User: What is the target, and where does the binder sit?

Advisor: The target is a cyclic nucleotide-binding domain-containing protein from Streptomyces. The site is a largely hydrophobic helical surface, bordered by charged residues and by neighboring strands and loops.

User: Here are the sequences of the target and the starting 70-residue minibinder.

Target: MAVTAHLLDTLPPESRDRLTELAKETEFPAGTRIFEEGRRADRFWIIRRGNVRLDMRVPGRQPVTVESLQSGDLVGWSWLFPPYTWHLAARAVNDVQVLEFDADVVRELCETDPEFGRAVVLHVAEVIGSRLRAARRHILELYGPYGTGRPGGSDADDEGDDDANPN

Starting binder: MSESEEDDRRIERISEEAQKELEEFEREFEKISDPRSRKPPYKLAAQFKYYIELSKLLRMLLELIRKMRR

Modelled complex:
């Protein structure tokens, strides 16, 4: 049992025990779509092993990976705030083992136990702050040098029909 | 320093860093949403949308934390 779940490690012992009792171990095979944009956010996860990508749909285009998550990372925060629906899709990159939580049960606990709720909200705020900084860095990488462009789709794609004109 | 005081400092640090990030984002977002420069590639647009979602969430969390301090 991999014990690299940051949320659990930073909670007070009583809150950690309560949250741990609510966890269900589960697995997602490589390629599994864990959740889809628009569906009800009624669960969340902590990664024990493996990698999860968060993707944003772009109409008429391939989805864009906006985040890559690994062991210890929280998957899903849309359950904390109305309207409790996913704004992203999540996909298992490889075989993923997670702790799974019922979001309705945990949210109720946050509301009825202020000490537990404060600990959870504080930790999620730290996680979101870190992800906000990472997302800003991705924007700067895409925007700042984007006009000079890293050739996104080509490695020595000569494009040349290099005079291979068959006539 | 007591545990309560350490938590309060931790919350204040998160709030200050978050506020700084939000202010920087608002400046960058204003430049990019200018109608005169409306041509971000779709991958960049997706990253901005994600950043906006995160910043909304963080603002809500900071307000909730602020209420908890009372």
């Amino acid at each position: 049992m991999a014990v690299t779940a940051h949320l659990l490690d930073t909670l007070p012992p009583e809150s950690r025990d309560r949250l741990t009792e609510l966890a269900k171990e589960t697995e997602f095979p490589a390629g599994t779509r864990i959740f889809e944009e628009g569906r009800r956010a009624d669960r969340f996860w902590i990664i024990r092993r493996g990698n999860v990508r968060l993707d944003m749909r772009v109409p008429g285009r391939q989805p864009v990976t906006v985040e890559s998550l690994q062991s210890g990372d929280l998957v899903g925060w849309s359950w904390l705030f109305p309207p409790y629906t996913w704004h992203l899709a999540a996909r298992a990159v490889n075989d993923v083992q997670v702790l799974e939580f019922d979001a309705d049960v945990v949210r109720e606990l946050c509301e009825t136990d202020p000490e537990f709720g404060r600990a959870v909200v504080l930790h999620v705020a730290e996680v979101i702050g870190s992800r906000l900084r990472a997302a800003r860095r991705h924007i700067l990488e895409l925007y700042g040098p984007y006009g000079t462009g890293r050739p996104g789709g080509s490695d020595a794609d000569d494009e040349g029909d290099d005079d291979a004109n068959p006539n | 320093m007591s545990e309560s005081e350490e938590d309060d400092r931790r919350i204040e640090r998160i709030s200050e860093e978050a506020q700084k990030e939000l202010e920087e984002f608002e400046r960058e977002f204003e430049k990019i949403s200018d109608p005169r420069s409306r041509k971000p590639p779709y991958k960049l647009a997706a990253q901005f949308k994600y950043y906006i979602e995160l910043s909304k969430l963080l603002r809500m969390l900071l307000e909730l934390i602020r209420k908890m301090r009372r």

How do they fit together?

Advisor: The binder's second helix runs from the target's V64 past W77 and F81 to V121. Its first helix faces the target's R118, E126, R133 and R136. All structures and binding effects here are computed, so however plausible, they remain unmeasured predictions.

User: What do K20R and E24Y do in the first helix?

Advisor: Together they are predicted to strengthen binding. Y24 gives up glutamate's salt bridge to the target's R136 but still lies against it, and R20 grazes the same arginine. An aromatic ring can suit arginine's flat, charged end, though neither mutation can be credited alone. Both carry forward into the best design so far.

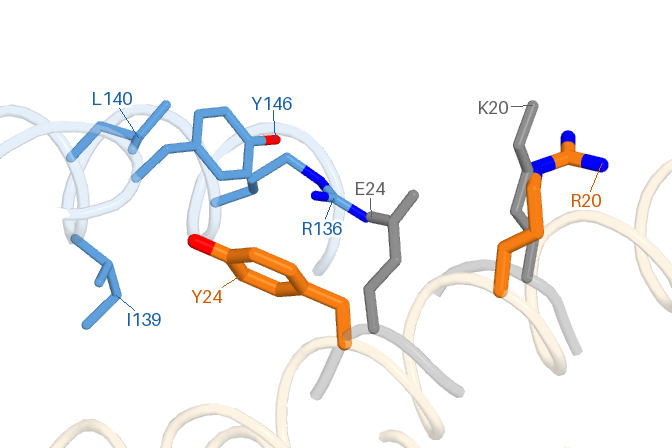
K20R and E24Y near the target's R136, I139 and L140, with old side chains gray, new ones orange and target residues blue. These views use one predicted model apiece and draw its polar contacts as dashes; some don't hold up in repeat predictions, and the text doesn't count them.

User: What about adding R20Y and, in the second helix, L57F?

Advisor: The pair is predicted to be harmless, with no real gain. Y20 has no lasting target contact. F57 reaches the target's W77 and I128 as well as F81, so this hydrophobic patch seems to have room for a ring. Neither mutation is kept.

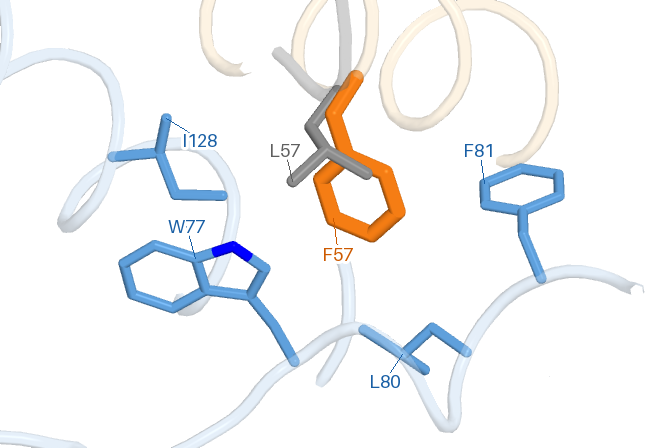
L57F beside the target's W77, F81 and I128.

User: How does a trial of Y24D with L61V fare?

Advisor: It is predicted to weaken binding and is dropped. D24 forms a salt bridge with the target's R136, but the shorter V61 loses the target's V121 and V124. Poorer hydrophobic filling is a plausible cause, although losing the ring at 24 may contribute.

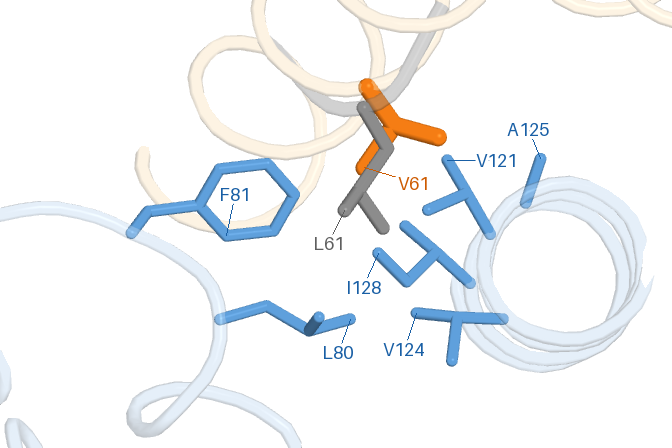
L61V among the target's F81, V121, V124 and A125.

User: And I14Q, in the first helix, with L57F?

Advisor: This combination is predicted to be harmful, so it is discarded. Q14 loses isoleucine's contact with the target's E126, and the binder's E17 loses its salt bridge to R133. F57 rests against the target's W77, S78 and F81. Since L57F was tolerated earlier, suspicion falls on the polar residue at 14.

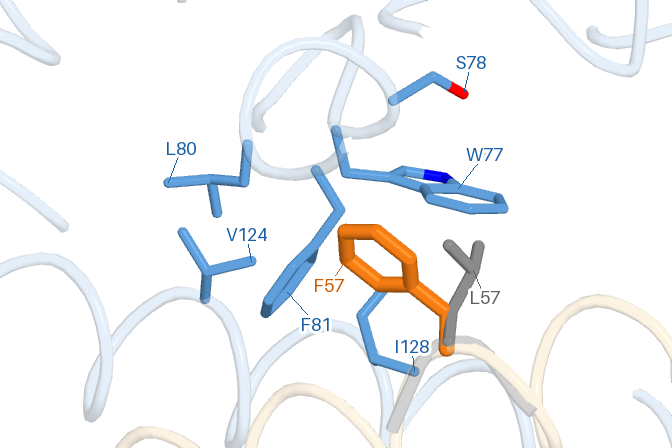
L57F with the target's W77, S78 and F81.

User: Suppose I14Q comes with the loop mutation R38Y.

Advisor: The complex is predicted to be greatly destabilized, and both are dropped. Q14 only brushes the target's E126, and the binder's Q47 loses a hydrogen bond to the backbone of the target's T65. Neither residue at 38 holds a steady target contact. Position 14 is implicated again, but the contacts don't explain the size of the loss.

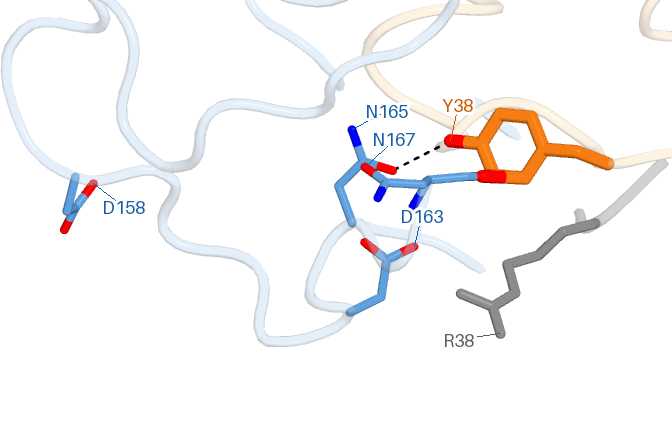
R38Y with the target's D158, D163, N165 and N167.

User: What happens with Y42P and Y51A in the second helix?

Advisor: They are predicted to be tolerated, without improving on the best design so far. P42 still touches the target's R61 but loses V58, V64 and a hydrogen bond to the Q62 backbone. A51 only skims the target's A135 and I139, where tyrosine was seated. Neither ring looks essential, perhaps because the binder's F25 and L44 now reach I139. The tyrosines stay.

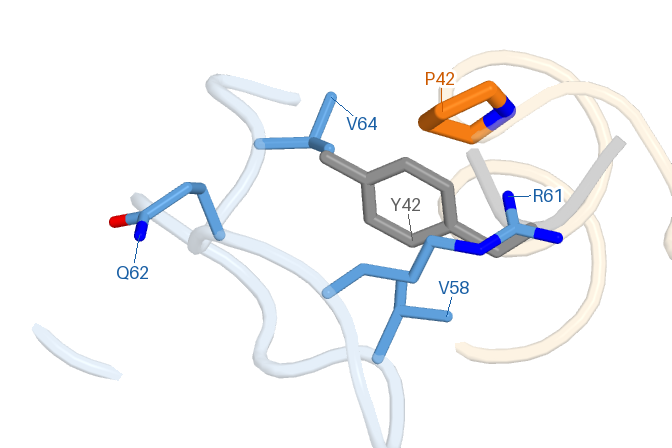
Y42P beside the target's V58, R61, Q62 and V64.

User: What do I14L and E21Y do in the first helix?

Advisor: They are predicted to strengthen binding greatly. L14 touches the target's A125 as well as E126. Y21 trades a salt bridge to the target's R136 for contact with R133, while staying against L132. Leucine's different branching and tyrosine's broad ring may cover this helix better, though their shares cannot be separated. Both join K20R and E24Y in the best design so far.

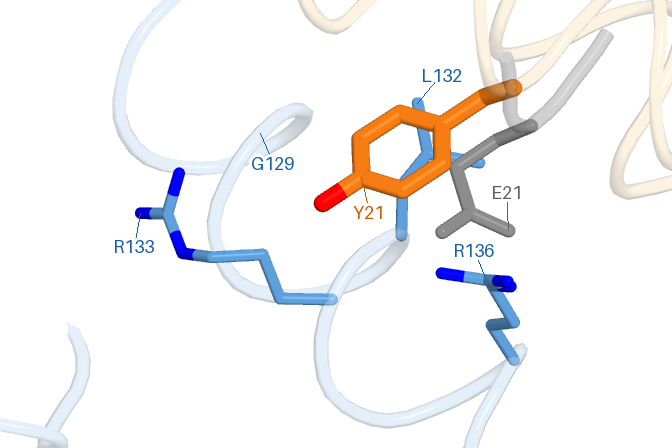
E21Y near the target's L132, R133 and R136.

User: How about A46Q with L61D in the second helix?

Advisor: That pairing is predicted to be severely damaging and is not kept. Q46 retains the target's V64 and adds V58. D61 leaves the target's V121 and V124 for F81 and A125, hydrogen bonding to the latter's backbone. That bond probably cannot repay the cost of stripping water from a charge in such nonpolar surroundings.

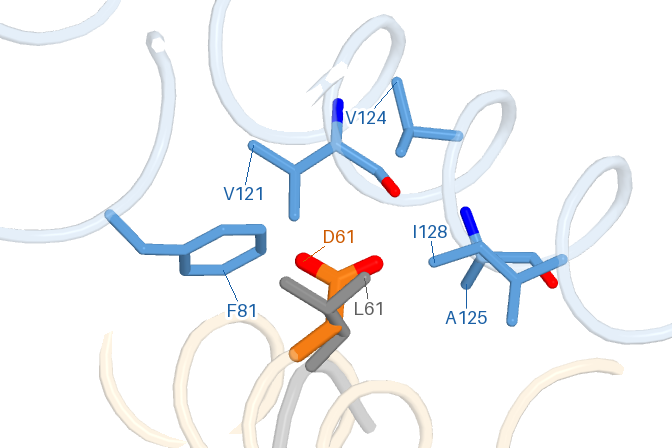
L61D among the target's F81, V121, V124 and A125.

User: And Y24L with L58Q, one in each helix?

Advisor: Predicted binding is essentially unchanged, so neither is adopted. L24 lies against the target's R136 and L140, suggesting that a ring is optional here. Q58 keeps the target's A125 and I128, reaches L132 and hydrogen bonds to the A125 backbone, which may offset its polarity.

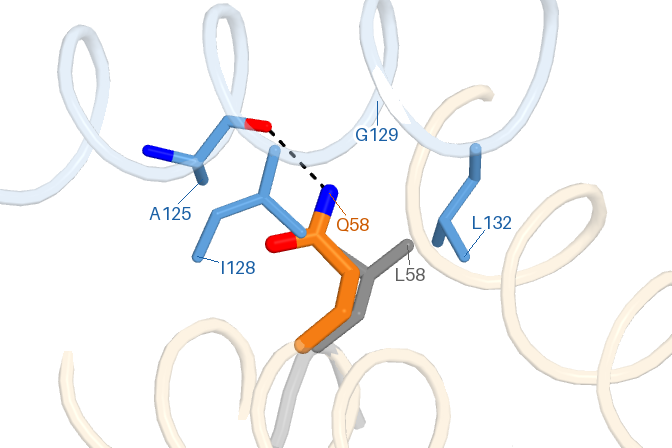
L58Q beside the target's A125, I128 and L132.

User: What comes of Y21E with L62Y, in the second helix?

Advisor: The pair is predicted to destabilize the complex sharply and is dropped. E21 regains its salt bridge to the target's R136 but gives up L132 and R133, and the binder's E17 loses its bridge to R133. Y62 presses on the target's A125, which leucine only grazed. This fits a preference for tyrosine at 21, though bulk at 62 could also hurt.

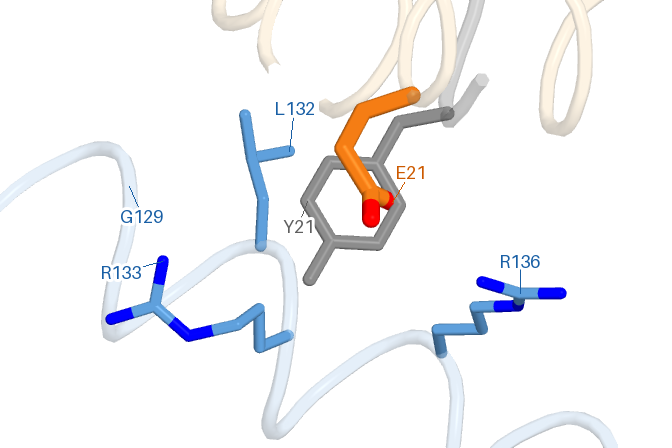
Y21E near the target's L132, R133 and R136.

User: What about Q47K with L57F, both in the second helix?

Advisor: These are predicted to be harmless but bring no advantage, and are left out. K47 loses glutamine's hydrogen bond to the backbone of the target's V66, so that bond seems dispensable. F57 meets the target's W77, F81 and I128, just as leucine does in the best design so far.

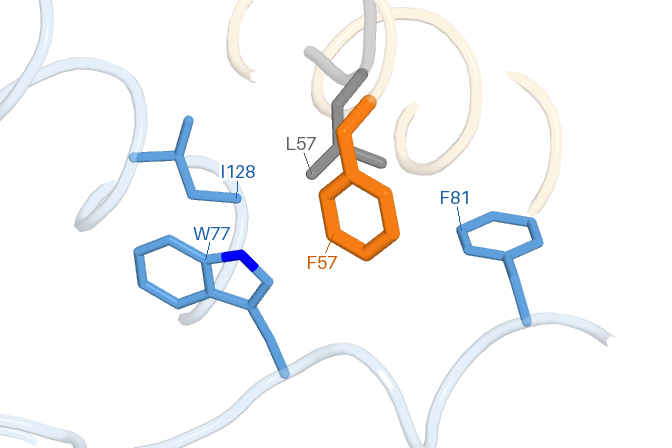
L57F against the target's W77, F81 and I128.

User: Does anything change with E17D and R38K?

Advisor: The predicted effect is neutral, and neither carries forward. The shorter D17 only just reaches the target's R133, losing the salt bridge, and K38 stays clear of the target as arginine did. An exposed ion pair may add little because water competes for both charges.

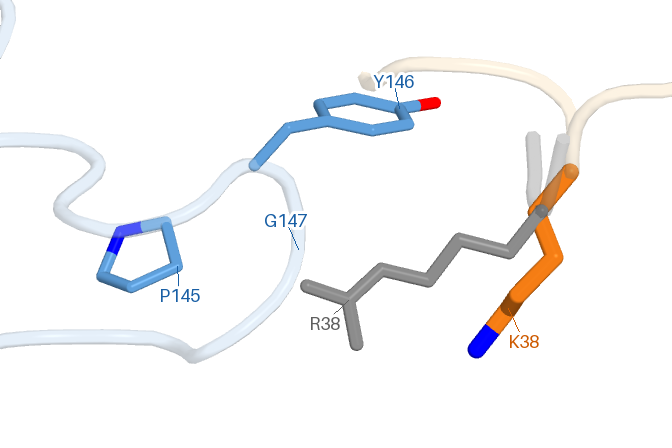
R38K with the target's P145, Y146 and G147.

User: And R38G with K43D, early in the second helix?

Advisor: Both are predicted to be tolerated as a pair, without gain, and are set aside. G38 has no steady contact either. D43 keeps the target's V64 but loses D157, suggesting that lysine's approach to that acidic residue matters little.

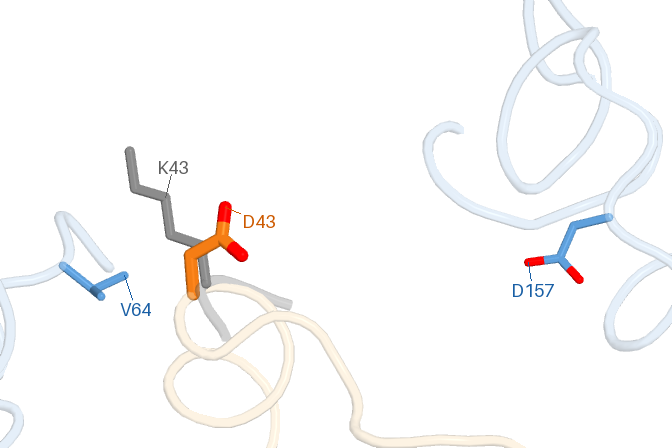
K43D near the target's V64 and D157.

User: What do K43N and L62G do?

Advisor: They are predicted to leave binding about where it was, so they are not kept. N43 barely reaches the target's V64, and G62 loses a faint contact with A125. The binder shifts: its Y21 and Y24 lose their contacts while its I11 meets the target's L122 and A125, which may compensate.

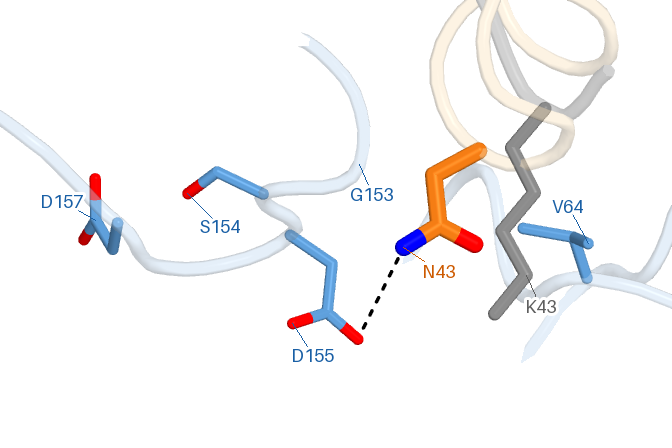
K43N with the target's V64 and D157.

User: How does Y42E with L54A turn out in the second helix?

Advisor: This trial is predicted to weaken binding, and both are discarded. E42 forms a salt bridge with the target's R61 but loses V58, V64 and Q62. A54 keeps only the target's L132, and both it and the binder's L57 lose W77 and I128. Since proline at 42 shed similar contacts harmlessly, a hollow at 54 is the likelier cause.

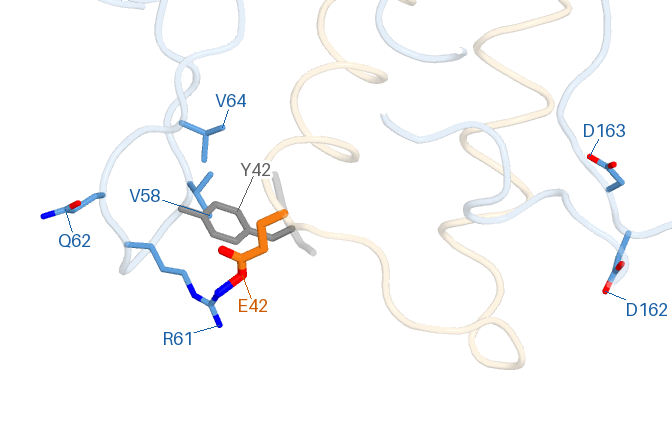
Y42E beside the target's V58, R61, Q62 and V64.

User: What about Y50N and L62E in that helix?

Advisor: They are predicted to be harmless overall, with no benefit, and are not adopted. N50 keeps the target's M56 and V66 but loses L88 and the hydrogen bond to E67. E62 has no lasting contact. The binder again shifts, exchanging its Y21 and Y24 contacts for I11's, so this tolerance may depend on repositioning.

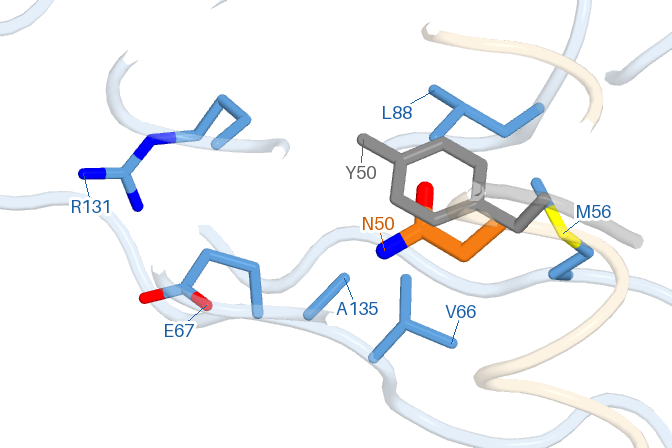
Y50N among the target's M56, V66, E67 and L88.

User: And R38G with K43E?

Advisor: Predicted binding holds steady, so the best design so far stands. G38 remains off the target, and E43 keeps the target's V64 while losing D157. As with aspartate, reversing the charge at 43 appears to cost little.

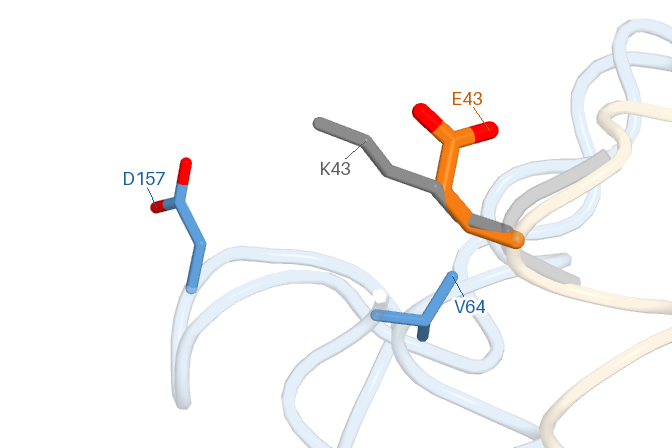
K43E near the target's V64 and D157.

User: Which design is best overall?

Advisor: The one carrying I14L, K20R, E21Y and E24Y, all in the first helix. It is predicted to bind far more strongly than the start, with a confidently modelled interface.

Final binder: MSESEEDDRRIERLSEEAQRYLEYFEREFEKISDPRSRKPPYKLAAQFKYYIELSKLLRMLLELIRKMRR

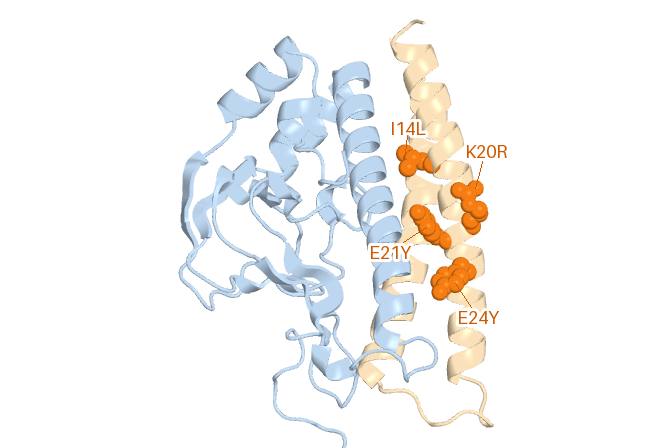
The whole final complex, with the target pale blue, the binder pale orange and side chains that differ from the start as orange spheres.

User: What does this target want from a binder?

Advisor: The predictions favor a well-filled hydrophobic core along the second helix: leucine at 54 and leucine or phenylalanine at 57 against the target's W77, F81 and I128, and leucine at 61 against its V121 and V124. On the first helix they favor leucine at 14 by the target's A125 and E126, tyrosine at 21 over its L132 and R133, and tyrosine or leucine at 24 against its R136.

Binder positions 17, 43, 47, 50, 51 and 58 appear more forgiving. The predictions argue against shrinking 54 or 61, placing a charge at 61, putting glutamine at 14, or trading the rings at 21 and 24 for acids to gain a salt bridge. Tyrosine at 38 or 62 also warrants caution. Because the mutations come in pairs, each of these preferences is an inference.